# A nanobody against the thioesterase YciA, replacement by replacement

The target is the bacterial acyl-CoA thioester hydrolase YciA: MTTQDAPQGELVLRTLAMPADTNANGDIFGGWLMSQMDMGGAILAKEIAQGRVVTVRVDGMTFLRPVAVGDVVCCYARCVKRGNTSVSINIEVWVKKVSSEPIGQRYKATEALFIYVAVDNDGKPRPLPQA

The starting design is a nanobody: QVQLVESGGGLVQAGGSLRLSCAASGFTLGPPYMAWYRQAPGKEREWVAAIIAITGVTKYADSVKGRFTISRDNAKNTVYLQMNSLKPEDTAVYYCYVIDEDDYWGQGTQVTVSA

Predicted complex (target, then binder):
């Protein structure tokens, strides 16, 4: 077993967590974080599919550590499988501390697998381009 | 192991109705993308309709809009195609199609619409 020191994948999205993204208790809302992950995964999936994709499944969502207001959320995406019409993208969320000590340190906050299907404008499945 | 079992095909007069079913098994949370295709003799397989499980979004080919309705029963992992106002041109083998990490095809069910 290894402790992960660095993110795996391509940095696809970097967002500052804001007070508007909190729940009633002042904590960053897990739903907001999931939306960042979905958007980040779709960026990579669209590049692979060379066109429109739709999110069809999220698997194995794990919230390892909380995200605080004012911290920077960094989504890293990695393609882990190509089907005929689908792309499986692993998303790691890493947080850079800018509100609490130690300033500048990073930690992994969340990880999940997102499945995207390549579609045409009618929503019809479309084969992925050849790799 | 994934299995797709279609049922509900048959012979019907023009103007009639049929309801096709596709029972999907082998999915932990149910199939995330489900669709119907059809293939008439001598023609290529044609997309008919699709439904995305998590959003309930449905899409239809122009040739069937307003006549066909795709739906799913989440508890049964089953997709349906309600076919109303059937025309002889709808005669085909209808295939269930599911996409997850891989895609899967059923064996098909025959629909025949007599004039």
């Amino acid at each position: 077993m290894t402790t992960q020191d660095a993110p795996q994948g391509e940095l696809v999205l970097r967002t500052l967590a804001m007070p508007a993204d909190t729940n009633a208790n002042g904590d960053i809302f897990g739903g907001w974080l999931m939306s960042q992950m979905d958007m980040g995964g779709a960026i990579l999936a669209k590049e692979i599919a060379q066109g429109r994709v739709v999110t069809v499944r999220v698997d194995g969502m794990t919230f390892l550590r909380p995200v605080a207001v004012g911290d920077v959320v960094c989504c890293y995406a990695r393609c882990v499988k190509r089907g005929n019409t689908s792309v499986s993208i692993n998303i790691e969320v890493w947080v850079k501390k800018v509100s609490s000590e130690p300033i500048g340190q990073r930690y992994k906050a969340t990880e999940a697998l997102f499945i995207y299907v390549a579609v045409d404008n009618d929503g019809k499945p479309r084969p992925l381009p050849q790799a | 192991q994934v299995q797709l079992v279609e049922s509900g095909g048959g012979l019907v007069q023009a103007g009639g109705s049929l309801r096709l079913s596709c029972a999907a098994s082998g999915f932990t949370l149910g199939p995330p993308y489900m669709a119907w295709y059809r293939q008439a003799p001598g023609k290529e397989r044609e997309w008919v309709a699709a439904i995305i499980a998590i959003t309930g979004v449905t899409k239809y080919a122009d040739s069937v809009k307003g006549r066909f309705t795709i739906s799913r029963d989440n508890a049964k992992n089953t997709v349906y195609l309600q076919m109303n106002s059937l025309k002889p041109e709808d005669t085909a083998v209808y295939y269930c199609y599911v996409i997850d990490e891989d895609d899967y095809w059923g064996q098909g069910t025959q629909v025949t619409v007599s004039a």

Numbering runs sequentially along each chain, not by an antibody scheme. No binder here has been made or tested, and all structures and outcomes are computed.

The nanobody's P32, Y33, I52, I54, Y97 and I99 cover a nonpolar patch formed by the target's V54, V56, V117 and P125. Its framework W47 rests on the target loop at D122 and K124, while D100, E101 and D102 in CDR3 form salt bridges with the target's R57 and K81. Each trial alters the baseline, the best design so far.

## CDR2 and the tip of CDR3

Trial 1. K59 in CDR2 only grazes the target's D122 and G123. Does K59Y weaken or strengthen the modelled grip?

Prediction: it strengthens it, and K59Y joins the baseline. Tyrosine packs against both residues, while the binder's Y33 gains target V117 and W47 gains target G123. A broad ring probably fits this loop better than a flexible lysine.

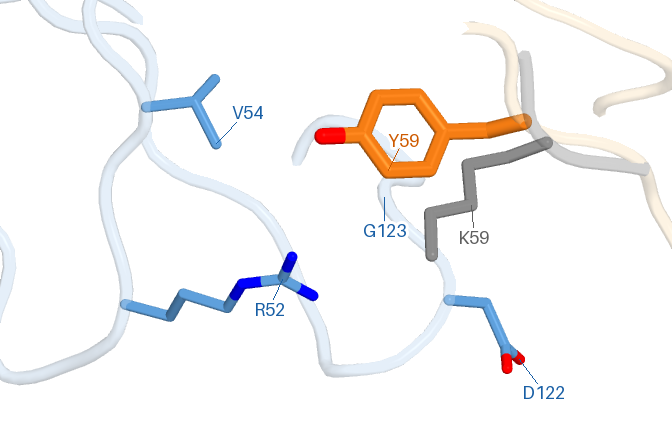
K59Y beside target D122 and G123, with the old side chain gray, the new one orange and target residues blue. These views use one predicted model apiece and draw its polar contacts as dashes; the discussion ignores those that don't recur across predictions.

Trial 2. I54 in CDR2 touches target V56. E101 pairs with target R57, packs on K81 and I115, and bonds to S86 through its backbone. Would I54M+E101D tighten or loosen the predicted grip?

Prediction: loosen it. Methionine adds target T55, but the shorter aspartate trades R57 for a salt bridge with K81, which the binder's D102 loses. Reach may matter here, though the two replacements cannot be separated.

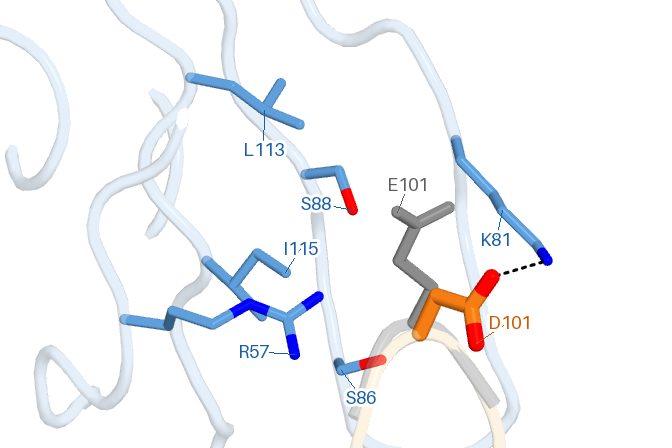
E101D near target R57, K81 and I115.

Trial 3. Does E101R, reversing the charge that faces target R57, bring stronger predicted binding than the baseline's?

Prediction: no, binding weakens sharply. Arginine finds the target's D59 but gives up R57, and the binder's Y33 loses target V117. A positive charge likely sits poorly between R57 and K81.

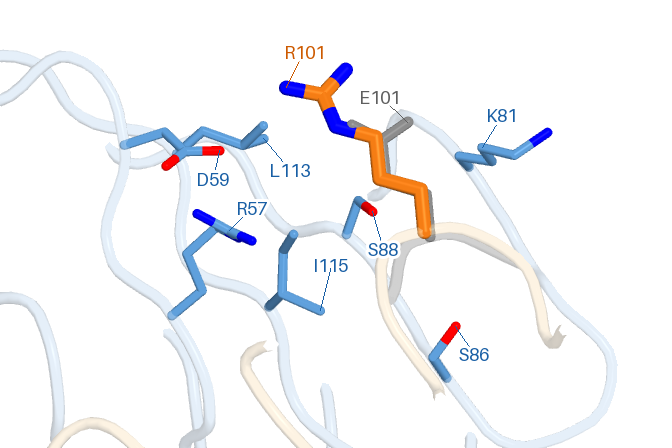
E101R among target R57, D59 and K81.

Trial 4. The binder's Y59 lies against target D122 and G123. Does Y59L weaken or strengthen the modelled hold?

Prediction: it weakens it. Leucine keeps only G123, the binder's W47 loses both loop residues, and Y33 loses target V117. Being hydrophobic is apparently not enough without the ring's breadth.

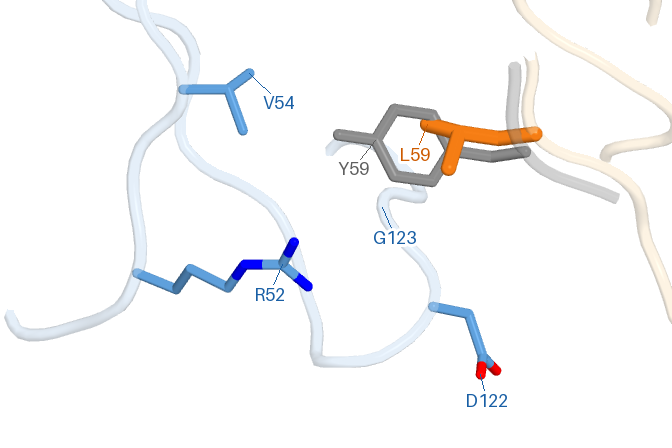
Y59L beside target D122 and G123.

Trial 5. I52 in CDR2 sits on the target's V54 and V56. Would I52K tighten or loosen the computed grip?

Prediction: loosen it greatly, leaving no reliable binding pose. Burying a long, charged side chain against valines is a plausible cause.

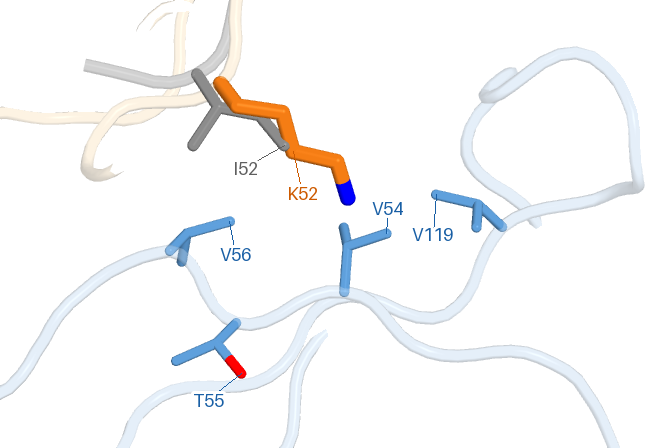
I52K, laid onto the earlier design's pose, near target V54 and V56.

## CDR1 and the target's strands

Trial 6. Y33 in CDR1 packs on target V56, V117 and P125 and hydrogen-bonds to the backbone of G123. Does Y33F improve on the baseline's predicted binding?

Prediction: yes, stronger binding results, and Y33F is carried forward. The hydrogen bond goes, but the ring adds target V119, and the binder's Y97 now bonds to target T85. Without its hydroxyl, the ring seems to settle better among the valines.

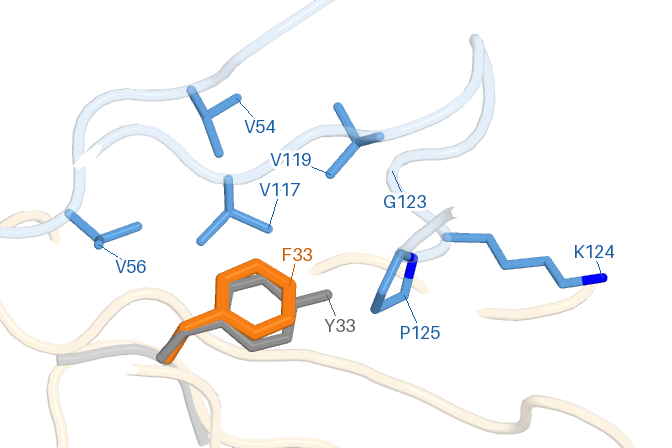
Y33F among target V56, V117, V119 and P125.

Trial 7. P32 in CDR1 touches target V56, while D100 pairs with target R57 and makes a backbone bond to S86. Does P32K+D100Y weaken or strengthen the modelled grip?

Prediction: it weakens it severely, and the binder's placement becomes uncertain. Adding a positive charge near R57 and removing an acidic partner could each be responsible.

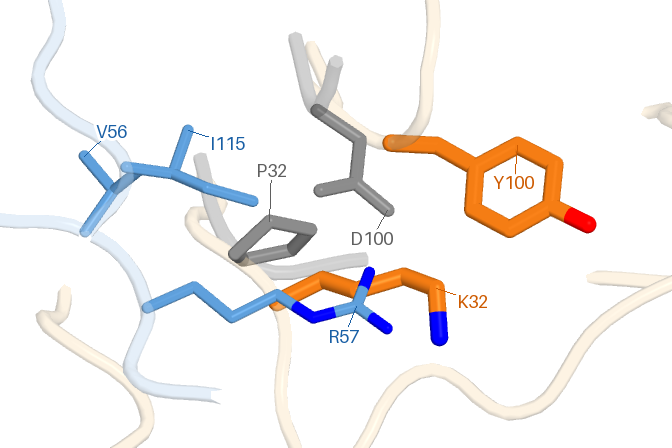
P32K+D100Y near target V56, R57 and I115.

Trial 8. Would P32M, replacing just the proline on target V56, tighten or loosen the predicted grip?

Prediction: loosen it. Methionine only brushes target V56 and R57. The binder's I52 loses V56, Y97 loses its bond to target T85, and E101 nears the like-charged target D59. Proline's rigid ring may hold CDR1 in a useful shape.

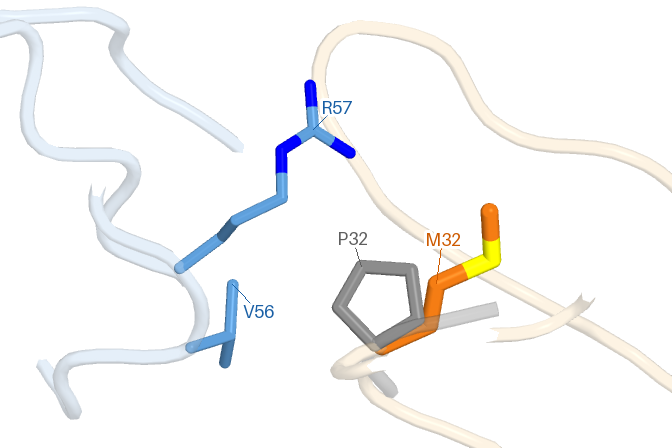
P32M beside target V56 and R57.

## Along CDR3 and the neighboring loops

Trial 9. The binder's D102 forms a salt bridge with target K81. Does D102Y bring stronger predicted binding than the baseline's?

Prediction: no, binding is much weaker. Tyrosine packs on K81 and hydrogen-bonds to it, but the binder's E101 loses its bridge to target R57 and I54 loses target V56. A neutral contact seems a poor substitute for the charge pair.

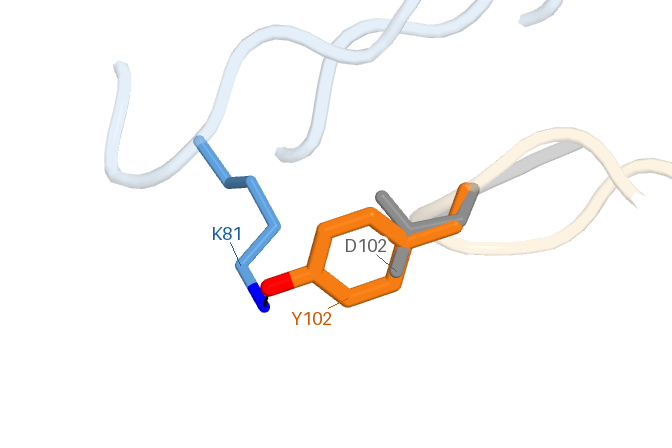
D102Y beside target K81.

Trial 10. In CDR3, Y97 bonds to target T85 and touches P125, while I99 packs on target V117 and P125. Does Y97R+I99R weaken or strengthen the modelled hold?

Prediction: it weakens it drastically, with no dependable pose. Charge on this nonpolar surface is a likely problem, though neither arginine can be singled out.

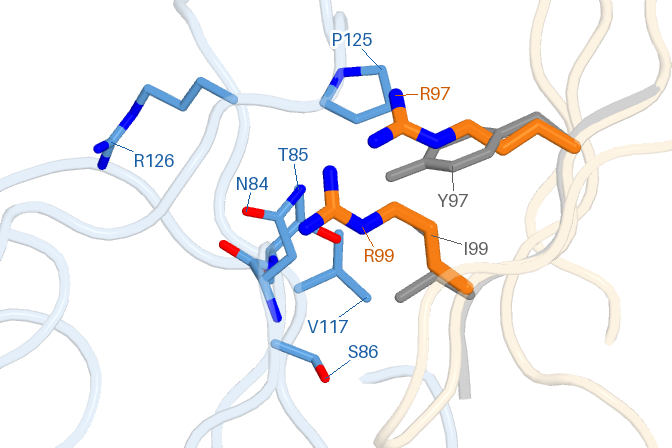
Y97R+I99R, laid onto the earlier design's pose, near target T85, V117 and P125.

Trial 11. M34 in CDR1 has no lasting target contact, and I52 covers target V54 and V56. Would M34G+I52V tighten or loosen the computed grip?

Prediction: tighten it, so both enter the baseline. G34 makes no steady contact either, V52 keeps only V56, and the binder's I54 gains target T55. Smaller side chains may let the loops reseat, but the contacts do not clearly explain the gain or say which replacement supplies it.

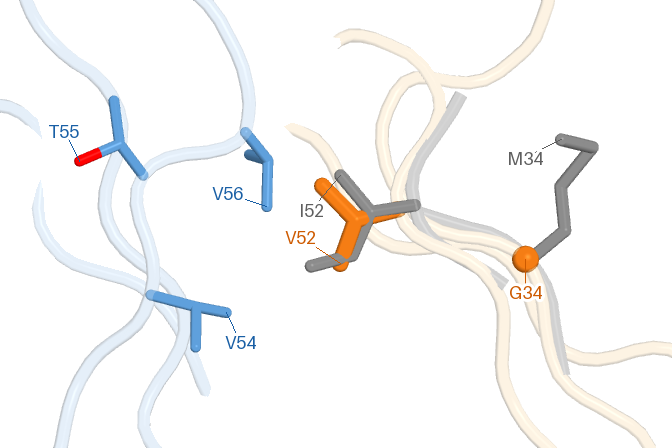
M34G+I52V, with target V54, T55 and V56.

Trial 12. Does D102R, replacing the acid paired with target K81, improve on the baseline's predicted binding?

Prediction: no, binding weakens. Arginine puts a like charge beside K81, the binder's E101 approaches target D59, and Y97 loses its bond to target T85. As with tyrosine, the missing salt bridge probably matters.

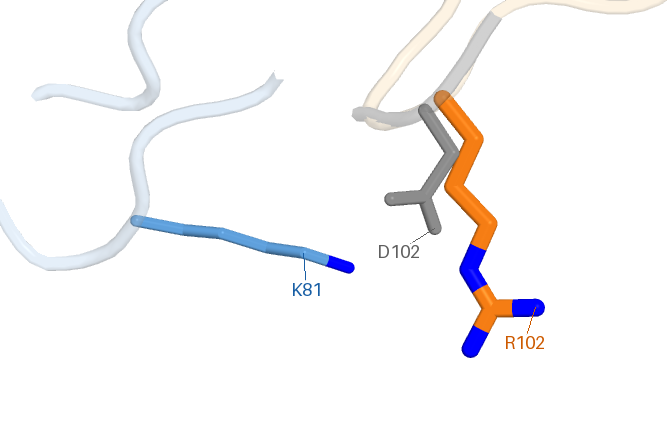
D102R beside target K81.

Trial 13. The binder's Y97 contacts target T85 and P125. Does Y97K weaken or strengthen the modelled grip?

Prediction: neither, the grip is essentially unchanged, and the baseline keeps Y97. Lysine hardly reaches T85, but the binder's D103 now packs on it and hydrogen-bonds to it, perhaps compensating.

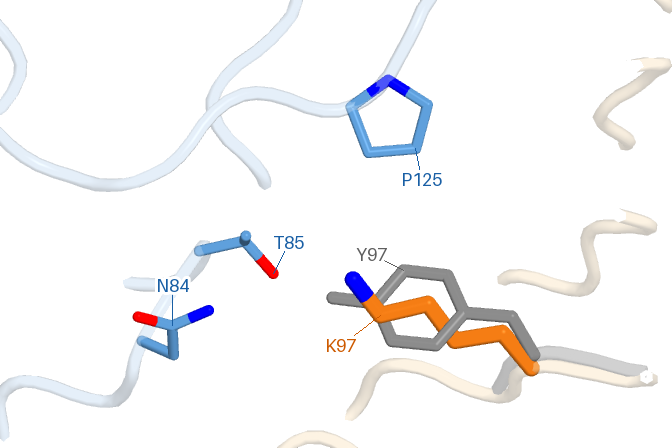
Y97K near target N84, T85 and P125.

Trial 14. The binder's P32 rests on target V56 and R57, and D103 in CDR3 packs on and bonds to target N84. Would P32L+D103W tighten or loosen the predicted grip?

Prediction: loosen it greatly, and no trustworthy pose emerges. Losing proline's rigidity would fit the P32M result, but a bulky tryptophan might also crowd the N84 loop.

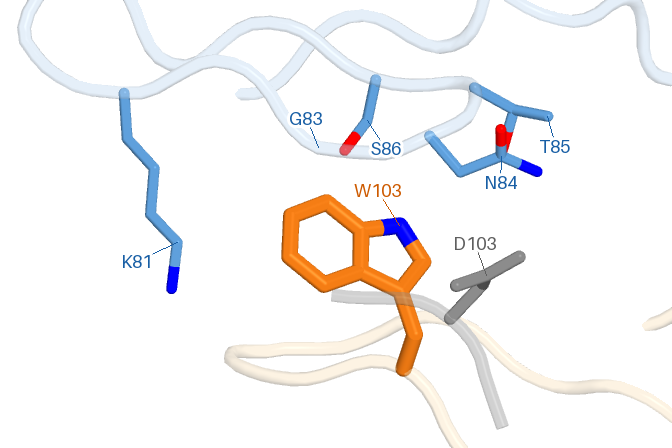
D103W, laid onto the earlier design's pose, near target G83, N84 and T85.

## The flanks of the valine patch

Trial 15. The binder's Y59 still packs on target D122 and G123. With F33, G34 and V52 now present, does Y59L bring stronger predicted binding than the baseline's?

Prediction: no, binding weakens, this time by a wide margin. Leucine again keeps only G123, and the binder's F33 loses target V119. The tyrosine appears to support neighboring contacts as well as its own.

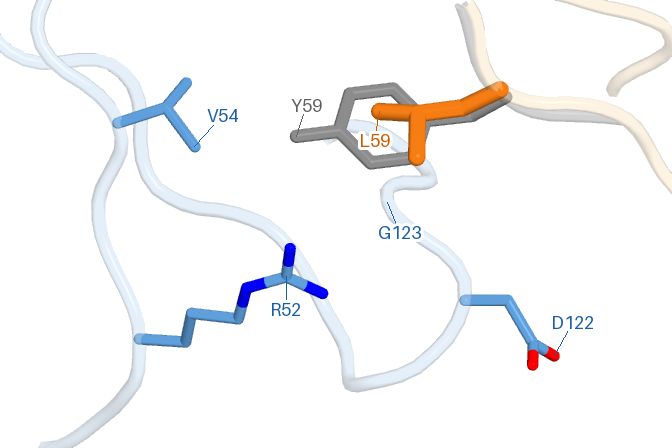
Y59L near target R52, D122 and G123.

Trial 16. E101 pairs with target R57 and also contacts K81 and S86. Does E101L weaken or strengthen the modelled hold?

Prediction: it weakens it substantially. Leucine preserves the K81 packing and the backbone bond to S86 but cannot form the salt bridge. The binder's P32 also loses R57, and Y97 its bond to target T85. Every replacement tried here gives up the R57 bridge, suggesting that both charge and reach count.

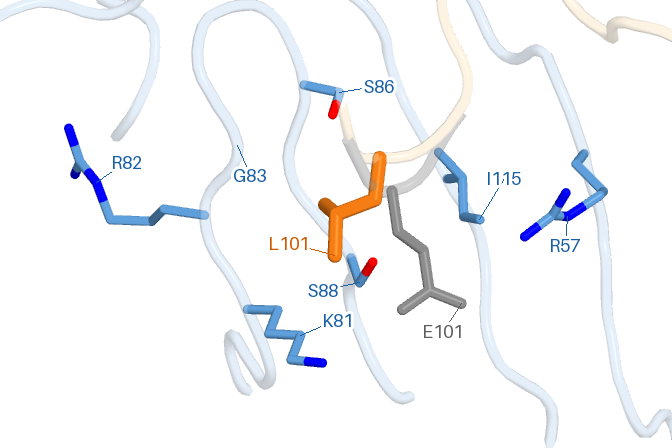
E101L among target R57, K81 and S86.

Trial 17. The binder's V52 touches target V56, and its Y59 covers target D122 and G123. Would V52M+Y59K tighten or loosen the computed grip?

Prediction: loosen it severely, leaving the pose in doubt. Restoring lysine undoes an earlier gain, and methionine may be too long for the valine patch, but their shares are unknown.

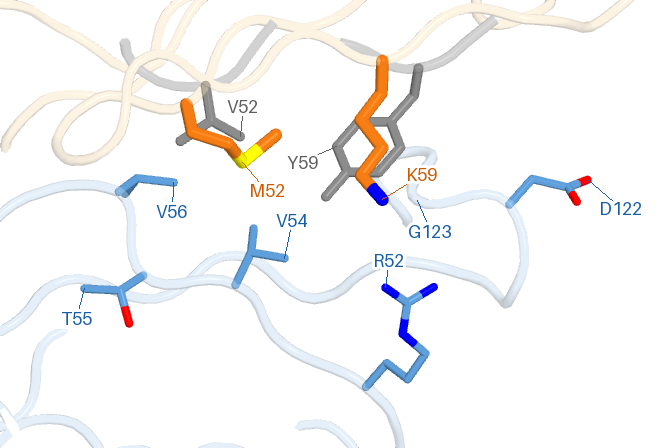
V52M+Y59K near target V54, V56, D122 and G123.

## The whole interface

The best design carries Y33F+M34G+I52V+K59Y. It has a confidently modelled interface and is predicted to bind far better than the start.

Its sequence is: QVQLVESGGGLVQAGGSLRLSCAASGFTLGPPFGAWYRQAPGKEREWVAAIVAITGVTYYADSVKGRFTISRDNAKNTVYLQMNSLKPEDTAVYYCYVIDEDDYWGQGTQVTVSA

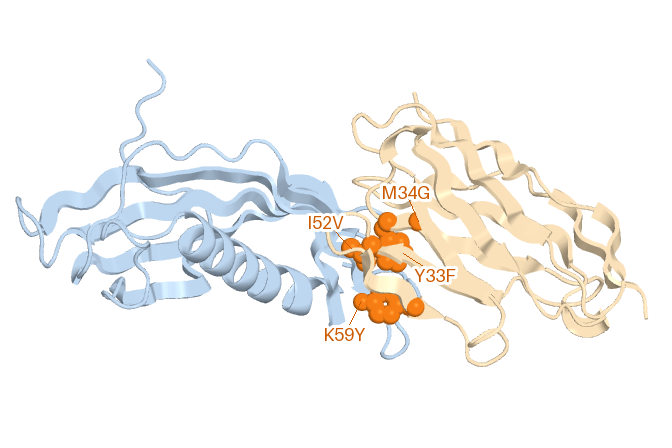
The final complex, with the target pale blue, the binder pale orange and side chains that differ from the start as orange spheres.

The predictions favor nonpolar cover for the target's V54, V56, V117, V119 and P125. On the binder, that means phenylalanine at 33, proline at 32 and a compact branched residue at 52, where valine is favored together with G34. I54 and I99 complete the patch, though neither was varied alone. Against the target's D122 and G123, tyrosine at binder position 59, beside W47, is preferred to leucine or lysine.

For the target's R57 and K81, the predictions favor acids: glutamate at binder position 101 and aspartate at 102, with D100 also pairing with R57. Position 97 tolerates lysine. The changes to avoid are putting charge into the valine patch, replacing the binder's P32 or Y59, and neutralizing or reversing the acids at the tip of CDR3.